# Nanobody side chains at a helix and strand surface of DMD41_03130

A tryptophan marks the site studied here on the bacterial UPF0102 protein DMD41_03130. It lies on a helix with an arginine and a leucine, beside strands rich in nonpolar side chains. Every structure and outcome below is computed, so nothing said about binding has been measured.

Target sequence: MRSGLRSDPQEWTDERHRQGLAGERQAIRYLQSRGWFVLAHRFRMGRTEIDLVARRGRLVAFIEVKARRSDAFGSPLEAVTGAKRRELVKAARAWVDRLGRPTDVYRFDCIALTGDRLEHLEDAFRPGWR

Starting nanobody: DVQLVESGGGLVQPGGSLRLSCAASESISDYGVMAWYRQGPGEQRELVAVIFLDGGTIYADSVKGRFTISRDNAKNMVYLLMSNLRPEDTAVYYCNRVDQGPWGQGTQVTVSS

Predicted structure:
Amino acid sequence: MRSGLRSDPQEWTDERHRQGLAGERQAIRYLQSRGWFVLAHRFRMGRTEIDLVARRGRLVAFIEVKARRSDAFGSPLEAVTGAKRRELVKAARAWVDRLGRPTDVYRFDCIALTGDRLEHLEDAFRPGWR
Amino acid sequence: DVQLVESGGGLVQPGGSLRLSCAASESISDYGVMAWYRQGPGEQRELVAVIFLDGGTIYADSVKGRFTISRDNAKNMVYLLMSNLRPEDTAVYYCNRVDQGPWGQGTQVTVSS
Repeated sequence: MRSGLRSDPQEWTDERHRQGLAGERQAIRYLQSRGWFVLAHRFRMGRTEIDLVARRGRLVAFIEVKARRSDAFGSPLEAVTGAKRRELVKAARAWVDRLGRPTDVYRFDCIALTGDRLEHLEDAFRPGWR
Repeated sequence: DVQLVESGGGLVQPGGSLRLSCAASESISDYGVMAWYRQGPGEQRELVAVIFLDGGTIYADSVKGRFTISRDNAKNMVYLLMSNLRPEDTAVYYCNRVDQGPWGQGTQVTVSS
């Protein structure tokens, strides 16, 4: 599609969104290939945002997508700061309260992208809301 | 900001049907989830129906079996088919991306004999 052609202020904003969007689309394709249904992309609640919300069976995962340039050691989990975790929990609680089923099971995941490698870190942290 | 325009409301007798439409000013497929809300006289806005990116749906208990939400991403449209309408369905109906502003003006549905 040719929307967002050059010299439009929305286009340079769209370009930054497109750069982040490429990694998120890669994550979506991965999830779908593993039997997940993507329920939402960039789910927002006020000022907080969850990159992806996906379901497989009764499991609903709230997923942060992170691009990494290089990381021979170190867990991708260290890229999700305490402040970011608090933001994710706020948005996820809104999902649970408004869209959740009583039988849904929830999990927070991270997908780390390093070049063309993808690492899906299941159960990256626990929100502690019980 | 995306603009959402609701239409299709009107005055209908109990038991009747209406189909509401929601037109979006830009692509709704990037956000995935879309919803209908309603606000009756003196009431808070309440969630009525949700449709997810994969086509899954959730309905408020008060409308299950009578209302059907659907979407046409190619046309940037969301619909709410309302059947077997009751006086308590009287409200202004709004389309939105689940608790995200801005809200449109809505479309009035009045169920009265």

Numbering runs sequentially along each chain and follows no antibody scheme. The target's helix presents W95, R98 and L99, and its strands supply F37 to H41 and F43 to M45. Each mutant is made from, and compared with, the working design, meaning the best one so far.

## CDR2 between helix and strand

The first mutant changes F to Q at position 52, and the modelled interaction gets weaker. The binder's F52 rests against target L39, W95 and L99, whereas the glutamine mutant cannot be placed reliably. A polar amide is probably a poor substitute for a ring in such oily surroundings.

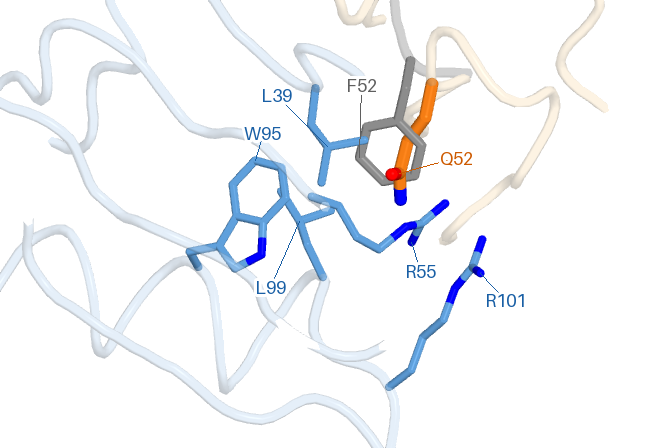
F to Q at position 52 near target L39, W95 and L99, with the old side chain gray, the new one orange and target residues blue. These views use one predicted model apiece and draw its polar contacts as dashes; the text counts only contacts that most of the models share.

Changing L to M at position 53 together with I to F at position 58 weakens the modelled interaction. Binder L53 lies against target V38 and forms a backbone-to-backbone hydrogen bond with L39, while binder I58 touches target L99. The mutant's pose is uncertain, and neither change can be blamed alone.

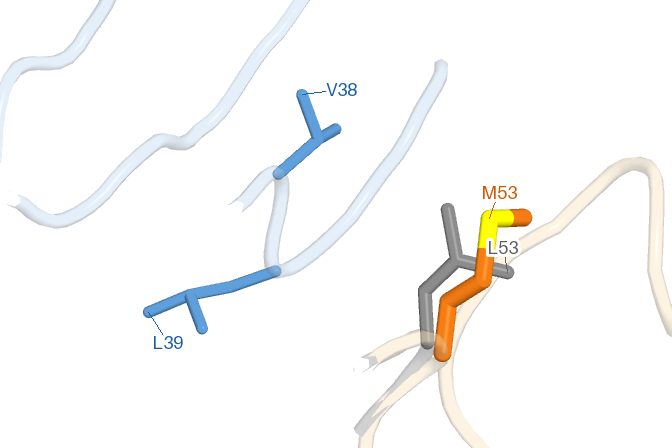
L to M at position 53, laid onto the earlier pose, with target V38 and L39.

With F to Y at position 52 and D to S at position 54, the modelled interaction is again weaker. Binder D54 contacts target F37 and forms a salt bridge with R55. Serine gives up that charge, and tyrosine brings a hydroxyl toward the nonpolar neighbors of position 52. Either could explain why no dependable pose emerges.

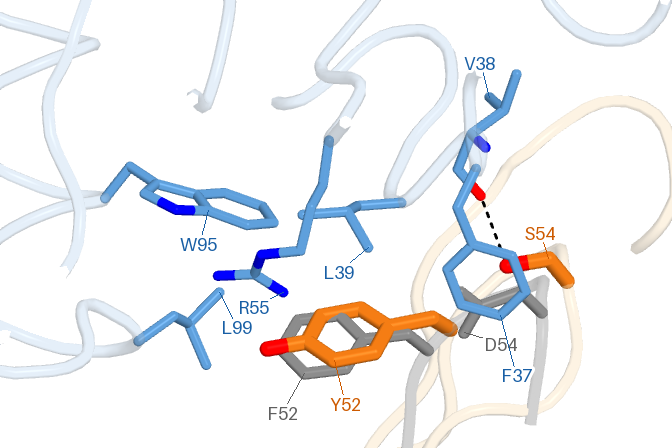
F to Y at position 52 and D to S at position 54, with target F37, L39, R55, W95 and L99.

## The loops around the target's L99

The next mutant combines I to F at position 58 with D to F at position 99, and the modelled interaction gets much stronger. Binder F58 touches target L99, as the isoleucine did. In CDR3, binder D99 had a salt bridge with target R98, whereas F99 nestles against F43, M45, R98 and L99. The salt bridge from binder D54 to target R55 also disappears. Burying a ring between strand and helix plausibly outweighs both lost charge pairs, though this mutant cannot divide the credit between its changes. Both enter the working design.

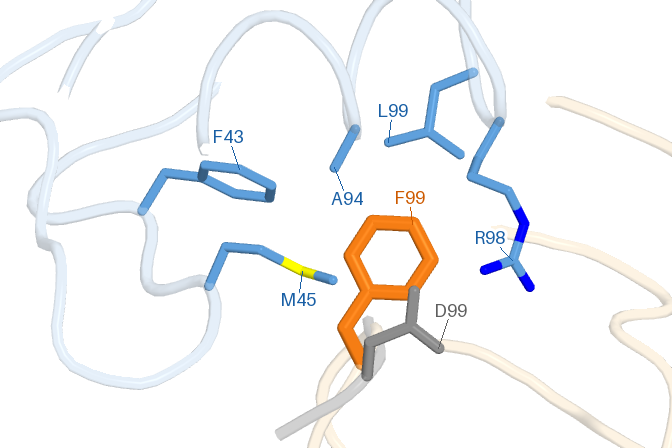
D to F at position 99, with target F43, M45, R98 and L99.

V to I at position 50 makes the modelled interaction much weaker. Binder V50 only grazes target L99, and the isoleucine mutant has no trustworthy pose. The extra carbon may crowd its neighbors, but so faint a contact does not explain so large a loss.

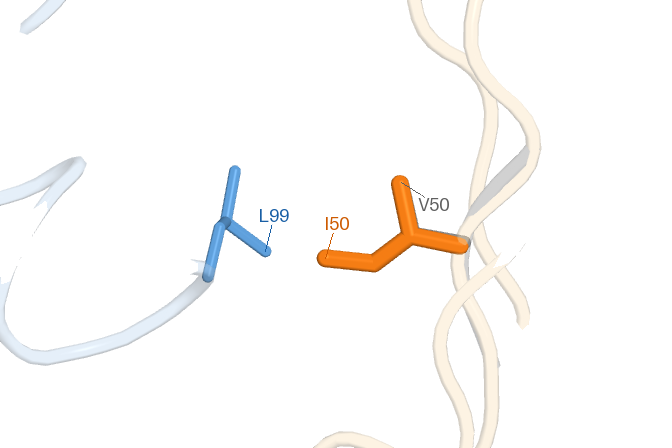
V to I at position 50, laid onto the earlier pose, with target L99.

After L to Y at position 53, the modelled interaction weakens sharply. In the working design, binder L53 sits against target L39 and A40 and keeps its backbone hydrogen bond to L39. With tyrosine the placement becomes doubtful, perhaps because the bulkier side chain keeps the backbones apart.

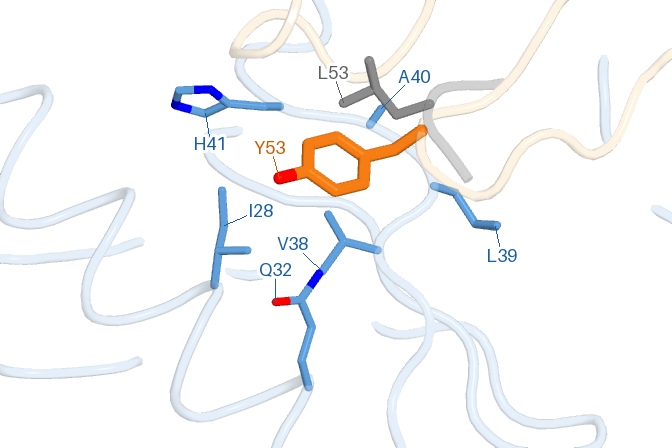
L to Y at position 53, with target V38, L39, A40 and H41.

## CDR3 against F43 and M45

Pairing D to E at position 54 with F to M at position 99 gives a much weaker modelled interaction. Binder D54 had leaned on target F37, and binder F99 had filled the patch around target F43 and M45. The mutant finds no convincing pose. Methionine is hydrophobic but lacks a flat, rigid face, although the longer acid at 54 could also be responsible.

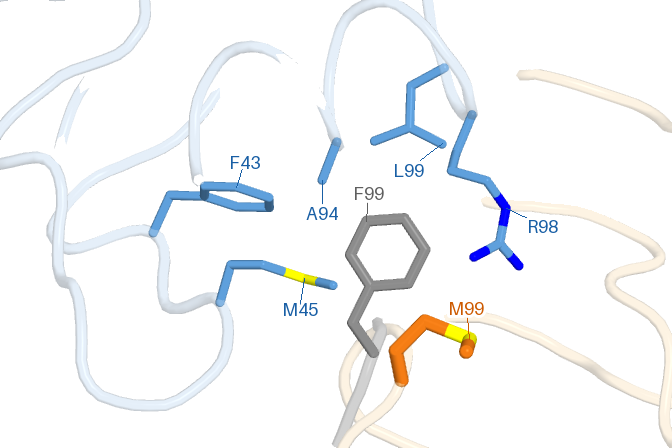
F to M at position 99, laid onto the earlier pose, with target F43, M45, R98 and L99.

The modelled interaction also gets much weaker with F to Y at position 99 alone. The ring remains, yet its contacts with target F43, M45, R98 and L99 can no longer be predicted with confidence. The added hydroxyl probably lacks either room or a hydrogen-bond partner.

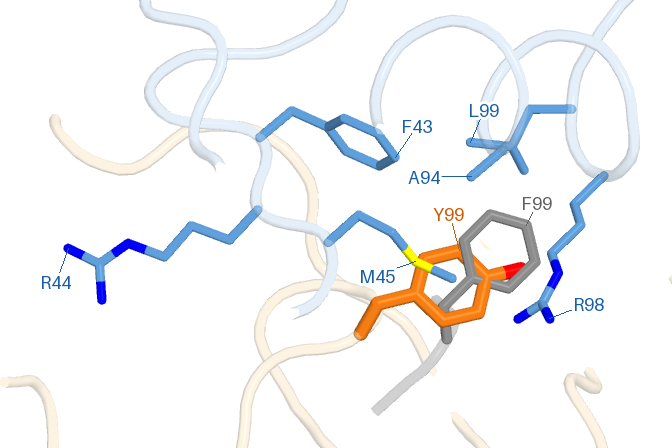
F to Y at position 99, with target F43, M45, R98 and L99.

D to S at position 54 with F to S at position 99 greatly weakens the modelled interaction. Small polar side chains replace those that met target F37 and the F43 patch, and the pose is left unresolved. Emptying that patch is a likely cause, but the two effects are not separated.

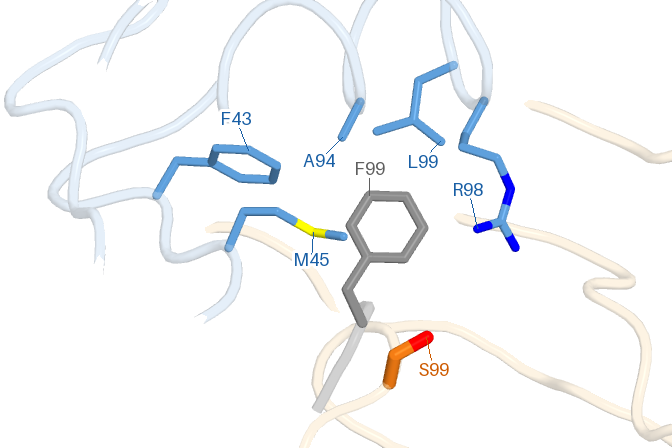
F to S at position 99, laid onto the earlier pose, with target F43, M45, R98 and L99.

## CDR1 and CDR3 along the strand

Y to P at position 31 makes the modelled interaction stronger. Binder Y31 lay against target R42, while the proline has no persistent target contact. Elsewhere, binder D54 recovers its salt bridge with target R55. Proline restricts the backbone and may hold CDR1 in a useful shape, so the benefit could be indirect. P31 joins the working design.

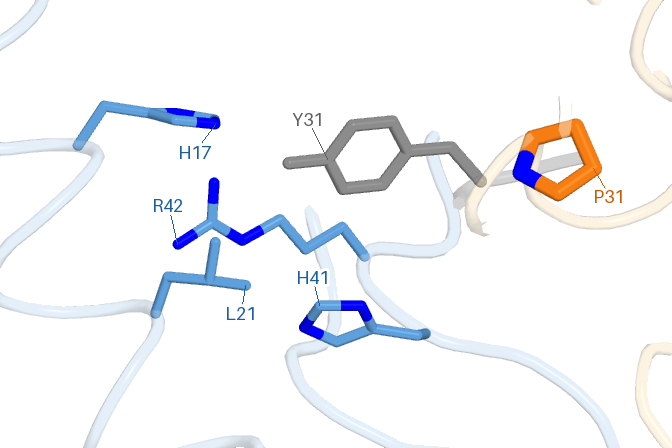
Y to P at position 31, with target H41 and R42.

Changing F to D at position 99 leaves the modelled interaction much weaker. This restores the starting residue, which once paired with target R98, but no reliable pose results. Because binder F58 stays in place, the comparison isolates the value of F99 and suggests that covering target F43, M45 and L99 matters more than offering R98 a charge.

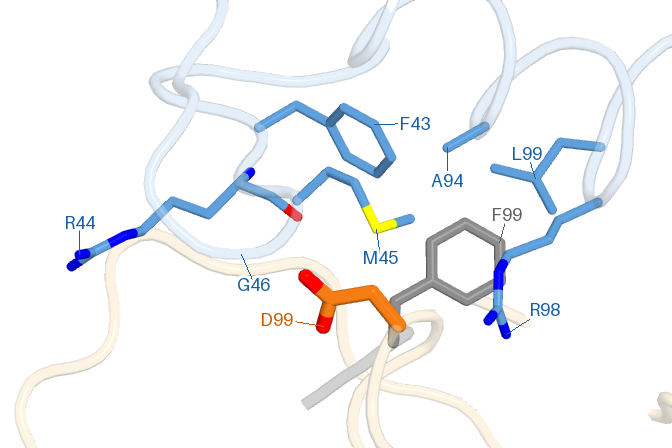
F to D at position 99, with target F43, M45, R98 and L99.

With Q to E at position 100, the modelled interaction gets weaker. Binder Q100 rests on target R44 and hydrogen-bonds to its backbone. Glutamate stays against R44 but trades that bond for a salt bridge. An exposed charge pair competes with water and may be worth less than the bond it replaces.

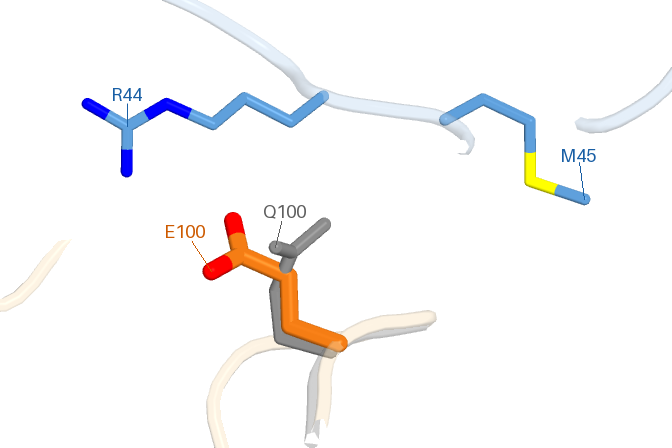
Q to E at position 100, with target R44 and M45.

## The W95 patch and the CDR1 margin

F to I at position 52 produces a much weaker modelled interaction. The phenylalanine's fit against target L39, W95 and L99 gives way to an uncertain placement. Hydrophobicity alone seems insufficient, since a short, branched side chain may not span this patch as a ring does.

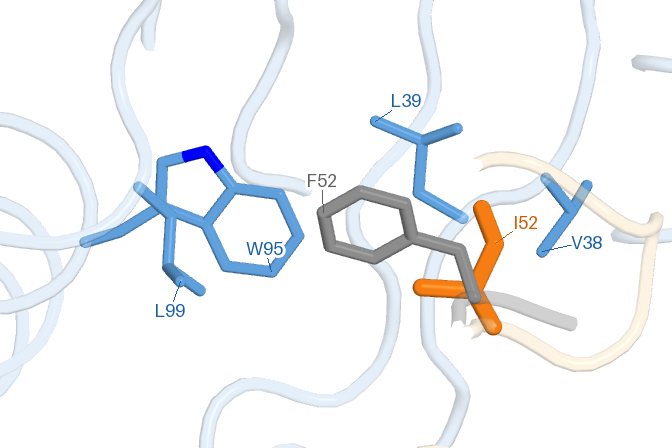
F to I at position 52, laid onto the earlier pose, with target L39, W95 and L99.

F to Y at position 52, now by itself, also weakens the modelled interaction greatly. The ring that met target L39, W95 and L99 gains only a hydroxyl, yet the pose is no longer credible. With the glutamine and isoleucine results, this suggests a need for both a flat ring and a wholly nonpolar side chain.

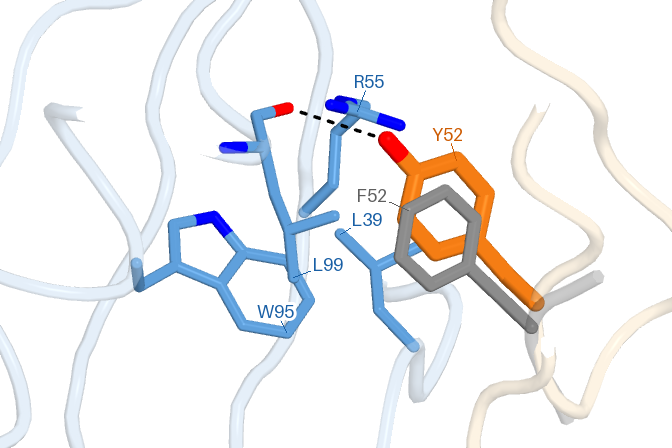
F to Y at position 52, with target L39, R55, W95 and L99.

G to E at position 32 strengthens the modelled interaction. Neither residue makes lasting contact with the target, although binder F58 now reaches target R98. Replacing a flexible glycine may steady CDR1, but the contacts do not establish a cause. E32 is kept.

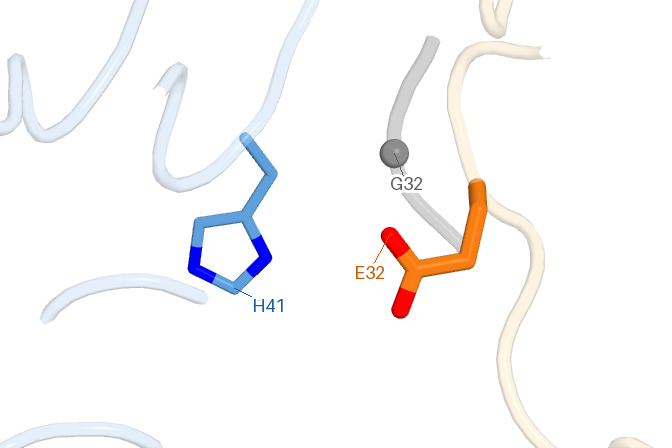
G to E at position 32, with target H41.

## The assembled interface

The best design overall carries P31, E32, F58 and F99. Its pose is predicted with confidence, and its modelled interaction is much stronger than that of the starting nanobody.

Final nanobody: DVQLVESGGGLVQPGGSLRLSCAASESISDPEVMAWYRQGPGEQRELVAVIFLDGGTFYADSVKGRFTISRDNAKNMVYLLMSNLRPEDTAVYYCNRVFQGPWGQGTQVTVSS

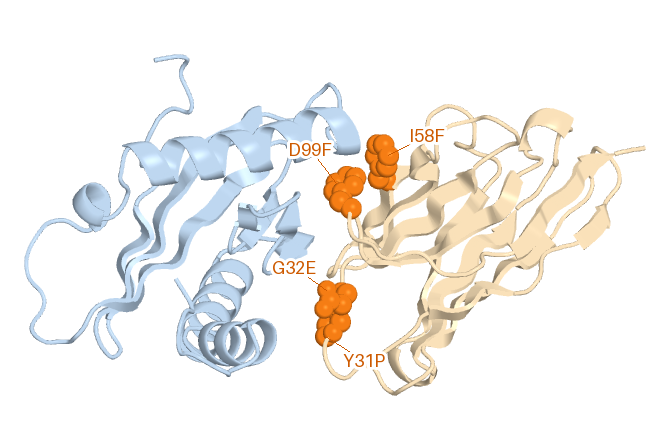
The whole final complex, with the target pale blue, the binder pale orange and side chains that differ from the start as orange spheres.

The predictions favor a largely nonpolar interface built on two binder phenylalanines: F52 against target L39, W95 and L99, and F99 against target F43, M45, R98 and L99. Beside them, binder L53 pairs its backbone with target L39, and binder V33, D54 and V98 cover target A40, F37 and F43, respectively. Binder F58 meets target R98 and L99, though its own contribution is never isolated. In CDR1, proline at 31 and glutamate at 32 are favored without steady target contact.

The predictions disfavor tyrosine at either central phenylalanine, glutamine or isoleucine at 52, and aspartate at 99. They also argue against isoleucine for valine at 50 and tyrosine for leucine at 53. Neutral glutamine is preferred to glutamate at 100, so a nearby arginine is not reason enough to add an acid. On this surface, the models favor closely fitting nonpolar side chains and backbone hydrogen bonds over added salt bridges.